Engineer: This site on the translationally-controlled tumor protein homolog from Penicillium sets a lysine-rich helix beside loops that mix acidic and greasy side chains. How does a 94-residue minibinder accommodate both?

The target is MIIYEDILSGDEILSDTFKITPAKDCPILWETDCRKYLKKKNEDFELAGANPSAEEAGEEGGDDEAVMVHDIEDQFRLVWLKTEEGLKPSKDAFKSHLKSYLKKLMKKLEETGASAESIAEFKSNAPAAMKKIIANYDNYDVLMGASMDGDAMHVLIDFRDDGVTPYATVWKHGFKEVKV

The starting binder is GLTAQQARNLLRYGLKMAFLAKDGKAEEAGEKIIEKAKEAFKKLGLSYKDFYREEIPRIKKEIKEDYPGEEDKEDREALRKKIRFLERKLKEAQ

Computed backbone of the complex, before any changes:
Amino acid sequence: MIIYEDILSGDEILSDTFKITPAKDCPILWETDCRKYLKKKNEDFELAGANPSAEEAGEEGGDDEAVMVHDIEDQFRLVWLKTEEGLKPSKDAFKSHLKSYLKKLMKKLEETGASAESIAEFKSNAPAAMKKIIANYDNYDVLMGASMDGDAMHVLIDFRDDGVTPYATVWKHGFKEVKV
Amino acid sequence: GLTAQQARNLLRYGLKMAFLAKDGKAEEAGEKIIEKAKEAFKKLGLSYKDFYREEIPRIKKEIKEDYPGEEDKEDREALRKKIRFLERKLKEAQ
């Protein structure tokens, strides 16, 4: 089993138990379909993802609430920047973040001795990847890793063309592989 | 509750988002994140003013190490504006 850790923050983001495929025409972005399911809410954290569902009516104790979560979010304790709470960054702010993120990522790849082929792949595809993400930004939900390191990778969730299957987009080169 | 490191990371992120936004509506998300982070600082007994004092030299180091070239001039100027903002916040508090 391989855990994919964010090479900037060390946060666990993804694993090889997810089916990972490259994004269409953009090999430096990885995608994986997500599954949603109901989970009993844990009361230890107010920023831990989705609001309780509107269907959680009643005054049961906090432990009886159930919320819809995505499998990747639940398994890796990802943090949603909820749009309805006004926490999702503007497109311009996120674009600026991506510029700084990609610069830090390039530096990290060089420092850790990534292959010349890997570095070339990243450099040649980065402008198109950024353009793809920004063109679709309004459709993304934005998540952070568990440490909440804002300089590290953000996980972006949208729906497939069928309108019902959620999928996550992440950066291929933003990971360190940890065999467990 | 948030750990001390999560609270610091969240405050840094909120400041980043608030400062990178070009229009007033875009800055709203950063400000809301800052508010949540400051609430966490209060609960943990941490000083966000001490965090601001520490953040300024961290940004200066970032400019020197990550943005040294002529092609980085615009990014350096943006980070210098962030430093001036943090310095102003330190003078305004208390």

Analyst: We can compare candidates with the incumbent, the best design so far, on which each set of swaps is made. All structures and binding outcomes here come from computation, not measurement.

Engineer: Binder A29 and K36 rest against target L87, and K36 forms a salt bridge with target E85. Does A29V+K36E undermine what the incumbent does well?

Analyst: Yes, it is predicted to undermine it. V29 only grazes the target, while E36 gains a backbone hydrogen bond but sits near target E84 and E85. Trading attraction for repulsion probably contributes.

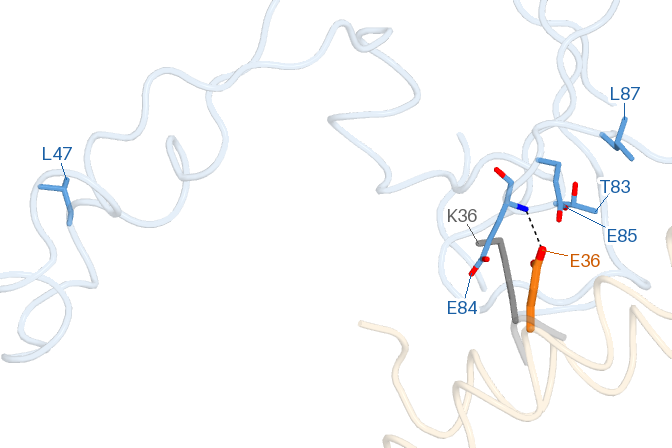
K36E near target E84, E85 and L87, with the old side chain gray, the new orange and target residues blue. Only one of the repeated predictions is pictured each time, with dashes for its possible hydrogen bonds; a bond that most other predictions lack is treated as absent in the text.

Engineer: Binder L2 touches target F45 and M148, while binder K16 pairs with target D151 and hydrogen-bonds to H97 and G150. Would L2V+K16Y hurt the grip?

Analyst: Yes, predicted binding weakens greatly. The pose shifts, with V2 meeting target L47. Y16 touches target L81 and keeps the G150 bond, but a neutral ring cannot replace the salt bridge, a likely part of the cost.

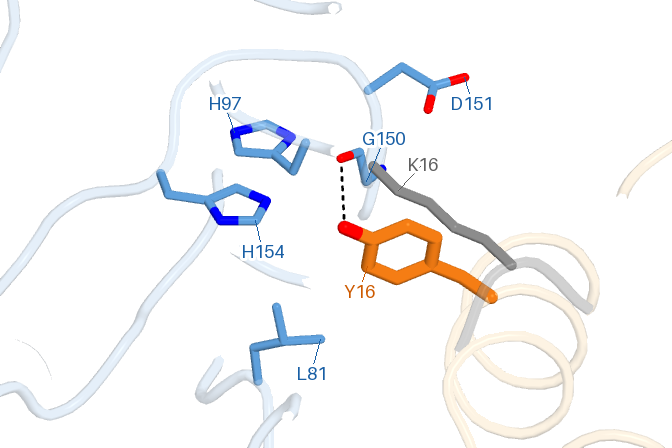
K16Y near target L81, G150 and D151, with the old binder laid onto the new pose.

Engineer: Binder R12 and A21 have no steady target contact. With R12I+A21V, would binding suffer?

Analyst: Yes, it is expected to suffer. Neither replacement engages the target steadily, so the contacts don't explain the loss.

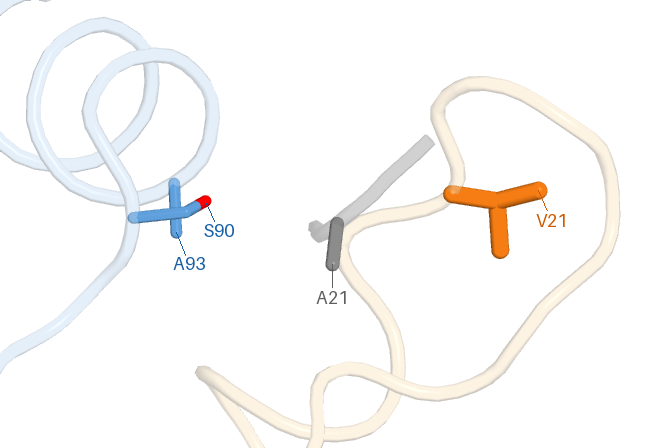
A21V near target S90 and A93.

Engineer: Binder Q6 hydrogen-bonds to the backbone of target A146. Binder Y13 nestles among target L81, M144, G150 and H154, hydrogen-bonding to the histidine. Does Q6L+Y13R undermine the incumbent?

Analyst: Yes, severely in the prediction, which finds no reliable binding arrangement. Leucine's side chain cannot hydrogen-bond, and arginine brings charge to a largely nonpolar patch, so either could be responsible.

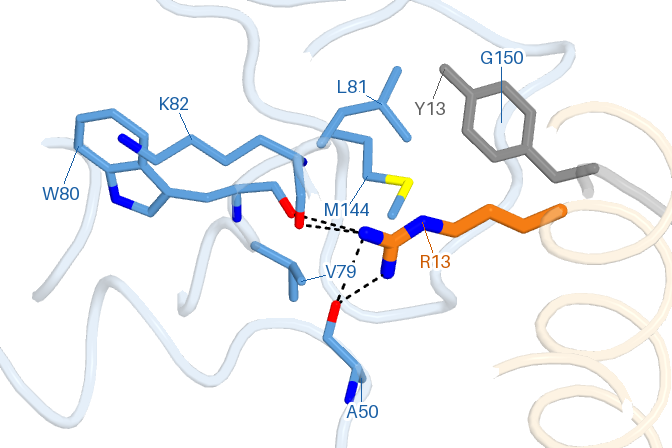
Y13R near target L81, M144 and G150.

Engineer: Binder L10 lies against target M148, and binder A21 has no steady partner. Would L10F+A21E hurt the grip?

Analyst: Yes, modelled binding is much weaker. F10 still meets target M148 and E21 brushes target S90 and A93, but the binder's second helix loses contacts with target G86 and L87. The contacts don't reveal which swap matters.

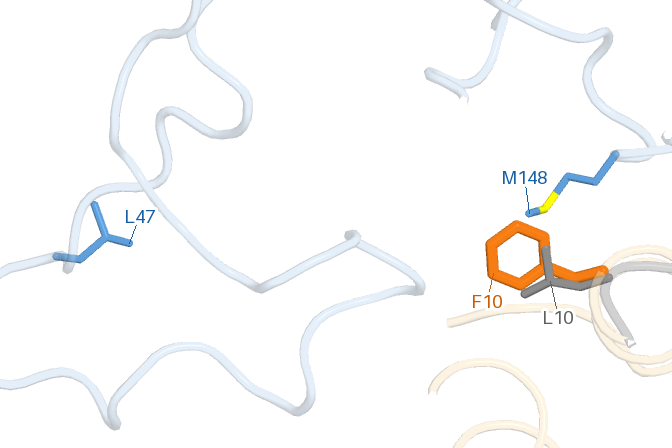
L10F near target L47 and M148.

Engineer: Binder K16 bridges to target D151, and binder L20 leans on target S96. With K16I+L20K, would binding suffer?

Analyst: Yes, predicted binding suffers. K20 gains hydrogen bonds and a salt bridge to target D92, but I16 hardly reaches the target. The pose moves and binder Y13 loses several contacts, so the losses apparently outweigh the gains.

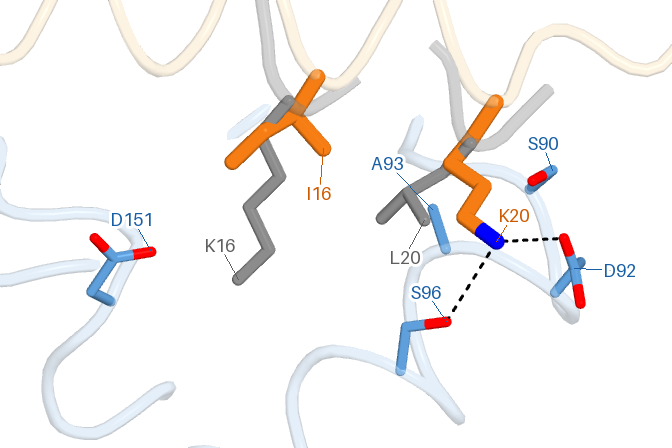
K16I+L20K near target D92, S96 and D151, with the old binder laid onto the new pose.

Engineer: Binder Q6 bonds to target A146, while binder R12 has no steady partner. Does Q6R+R12V undermine the incumbent?

Analyst: Yes, the computed setback is large. No dependable pose emerges, so blaming the loss of glutamine's backbone bond is only a guess.

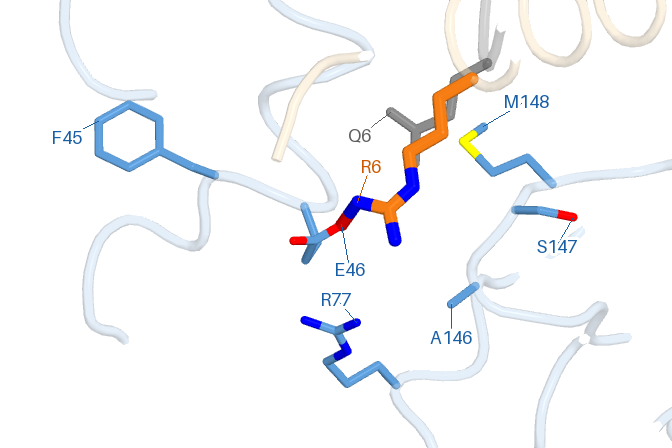
Q6R near target A146, S147 and M148.

Engineer: Binder K16 engages target H97, G150 and D151, and binder K32 touches target G86. Would K16V+K32F hurt the grip?

Analyst: Yes, predicted binding falls sharply. F32 meets target E84, but V16 has no steady contact, and in the shifted pose binder Y13 loses its bond to target H154. Short, uncharged valine probably cannot do lysine's anchoring job.

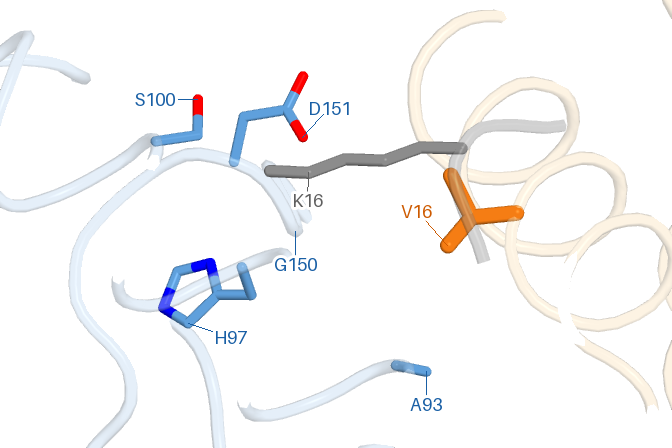
K16V near target H97, G150 and D151.

Engineer: Binder Q6 and L20 contact target A146 and S96, respectively. With Q6V+L20H, would binding suffer?

Analyst: Yes, it is expected to suffer badly. V6 rests on target S147 without the backbone bond, and H20 meets target A93. The binder shifts and its Y13 leaves target G150 and H154, suggesting that the disturbance spreads beyond the swaps.

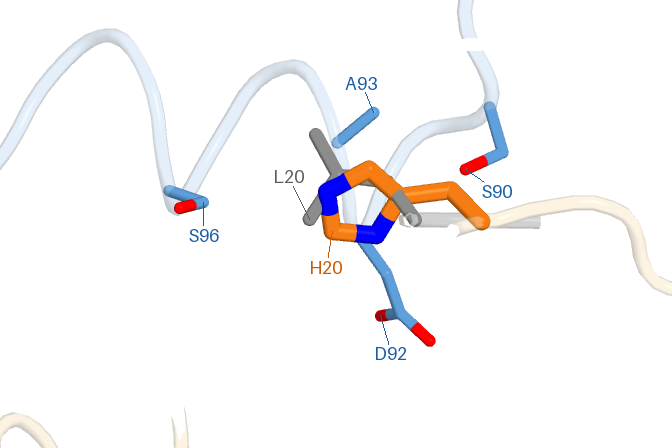
L20H near target A93 and S96, with the old binder laid onto the new pose.

Engineer: Binder Q6 has that bond to target A146, and binder K22 has no steady contact. Does Q6R+K22N undermine the incumbent?

Analyst: Yes, by a wide predicted margin. R6 keeps the bond and N22 adds one to target D92, yet the pose moves and binder Y13 again loses contacts. Extra hydrogen bonds seem unable to make up for an unseated tyrosine.

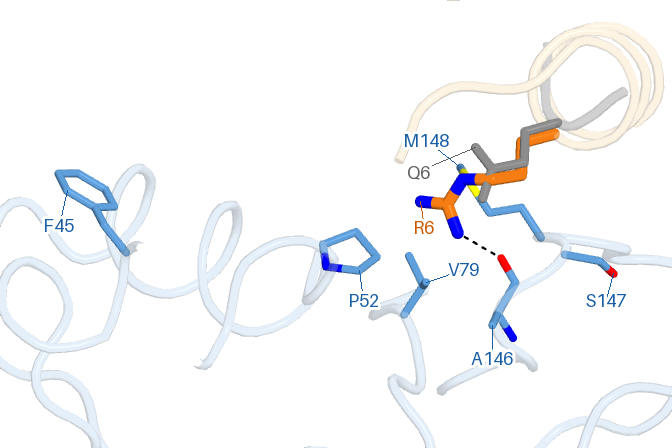
Q6R near target F45, A146, S147 and M148.

Engineer: Binder N9 bonds to the backbone of target S147 and touches M148 and D149, while binder L20 meets target S96. Would N9R+L20R hurt the grip?

Analyst: Yes, modelled binding is far weaker, with no trustworthy placement. Long arginines may not fit where the shorter residues sit, though their effects cannot be separated.

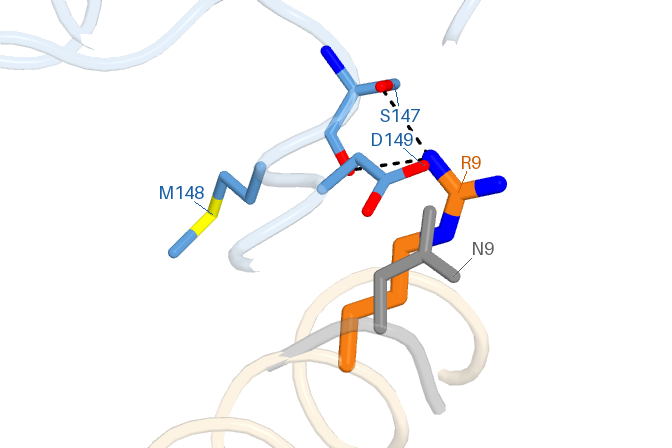
N9R near target S147, M148 and D149.

Engineer: Binder I33 grazes target L87. Binder D66 forms salt bridges with target K104 and K107, and its backbone bonds to target K103. With I33F+D66I, would binding suffer?

Analyst: No, predicted binding actually improves greatly, and this becomes the incumbent. F33 lies against target L81, K82 and T83, and I66 against target K103, K104 and K107. Lysines have long hydrocarbon stems, so added nonpolar packing plausibly outweighs the lost salt bridges and the hydrogen bonds lost at binder Y13 and K16. Neither swap can claim the credit alone.

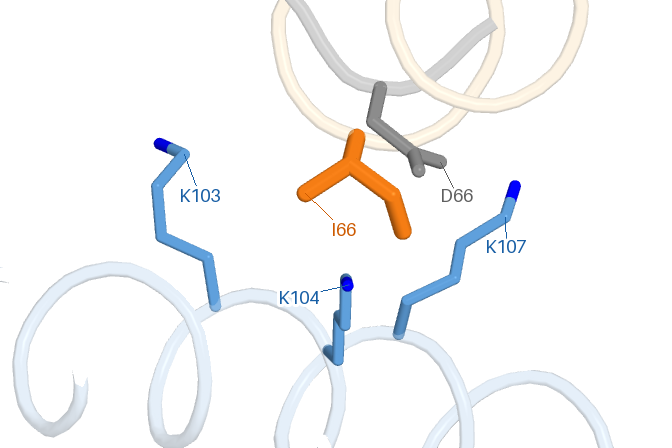
D66I near target K103, K104 and K107.

Engineer: Binder K25 has no steady partner, and binder A29 touches target L87. Does K25R+A29L undermine the new incumbent?

Analyst: No, it keeps pace in the prediction, and the incumbent stays. R25 remains free. L29 reaches target K82, K88 and P89, but binder F33 loses target K82 and T83, probably an even trade.

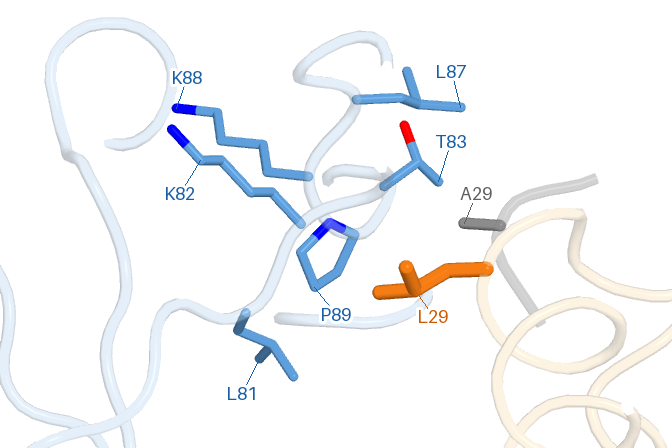
A29L near target K82, L87, K88 and P89.

Engineer: Binder A18 and G30 both lack steady target contacts. Would A18K+G30I hurt the grip?

Analyst: No, it is predicted to improve it, and both swaps join the incumbent. K18 stays free and I30 just brushes target P89. Elsewhere, binder K16, M17 and E27 gain contacts with target S100, A93 and S90, respectively. The benefit may be indirect, perhaps because replacing flexible glycine steadies the second helix.

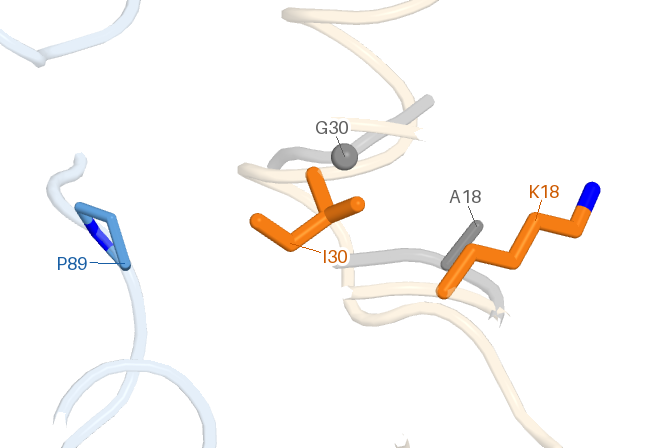
A18K+G30I, shown with target P89.

Engineer: Binder E27 hydrogen-bonds to target S90, and binder F33 covers target L81, K82, T83 and P89. With E27L+F33I, would binding suffer?

Analyst: No, it is expected to hold steady, leaving the incumbent in place. L27 disengages and I33 makes only glancing contact, but binder I30 and Y13 settle against target P89, which may compensate.

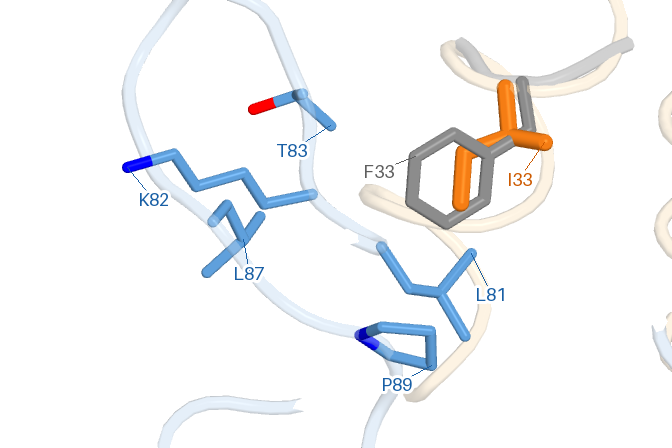
F33I near target L81, K82, T83 and P89.

Engineer: Binder K32 touches target T83 and pairs with E85, beside binder F33 on the same target loop. Does K32E+F33I undermine the incumbent?

Analyst: No, computed binding keeps pace, though neither swap is kept. E32 retains target T83 without the salt bridge, I33 skims target L81 and P89, and binder I30 again meets P89. The ring seems dispensable, at least with I30 present.

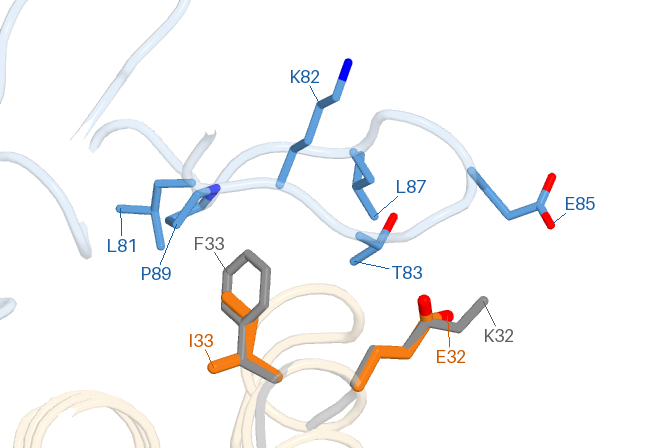
K32E+F33I near target L81, T83, E85 and P89.

Engineer: Binder R12 grazes target D151, and binder E71 forms a salt bridge with target K103. Would R12Q+E71K hurt the grip?

Analyst: Yes, predicted binding weakens greatly. Q12 still grazes target D151, while K71 loses the bridge and only brushes target K99. The pose shifts, plausibly in part because a positive charge now faces the target's lysine-rich helix.

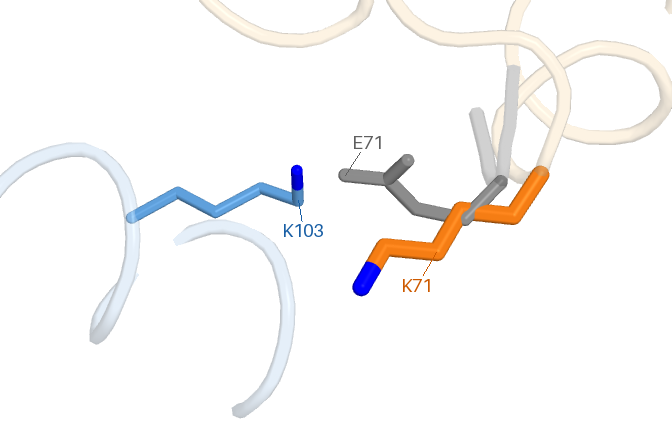
E71K near target K103.

Engineer: Which design comes out best overall?

Analyst: The one carrying A18K+G30I+I33F+D66I, which has a confidently modelled interface and is predicted to bind far better than the start.

Its sequence is GLTAQQARNLLRYGLKMKFLAKDGKAEEAIEKFIEKAKEAFKKLGLSYKDFYREEIPRIKKEIKEIYPGEEDKEDREALRKKIRFLERKLKEAQ

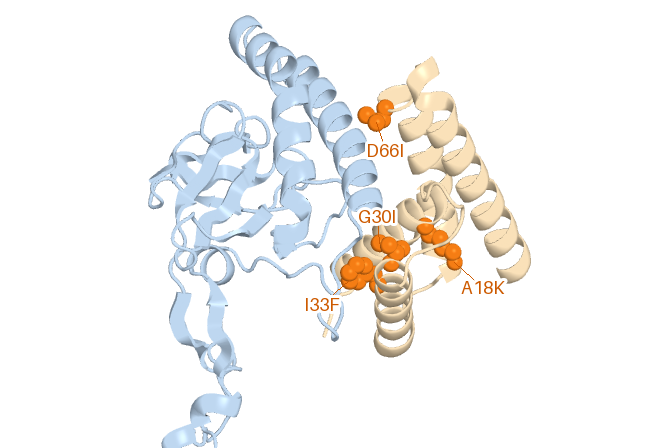
The whole final complex, with the target pale blue, the binder pale orange and side chains that differ from the start as orange spheres.

Engineer: What does this target want from a binder?

Analyst: On the binder's first helix, the predictions favor amides at Q6 and N9 for the backbone of target A146 and S147, leucine at 10 for target M148, tyrosine at 13 for target L81 and G150, and lysine at 16 for target D151. Binder M17 and L20 supply nonpolar contact around target S96.

They also favor hydrophobic bulk at binder 30 and 33, facing the target loop from L81 to P89, with either phenylalanine or isoleucine at 33 once I30 is present. The target's lysine-rich helix appears to suit isoleucine at binder 66, with acids at binder 62, 71, 72 and 75 pairing with its charges.

The predictions argue against removing the charge at binder 16, reversing it at 36 or 71, replacing binder Q6 or N9, or shifting the pose so that Y13 leaves target G150. Because the swaps come in pairs, each single-position preference remains an inference.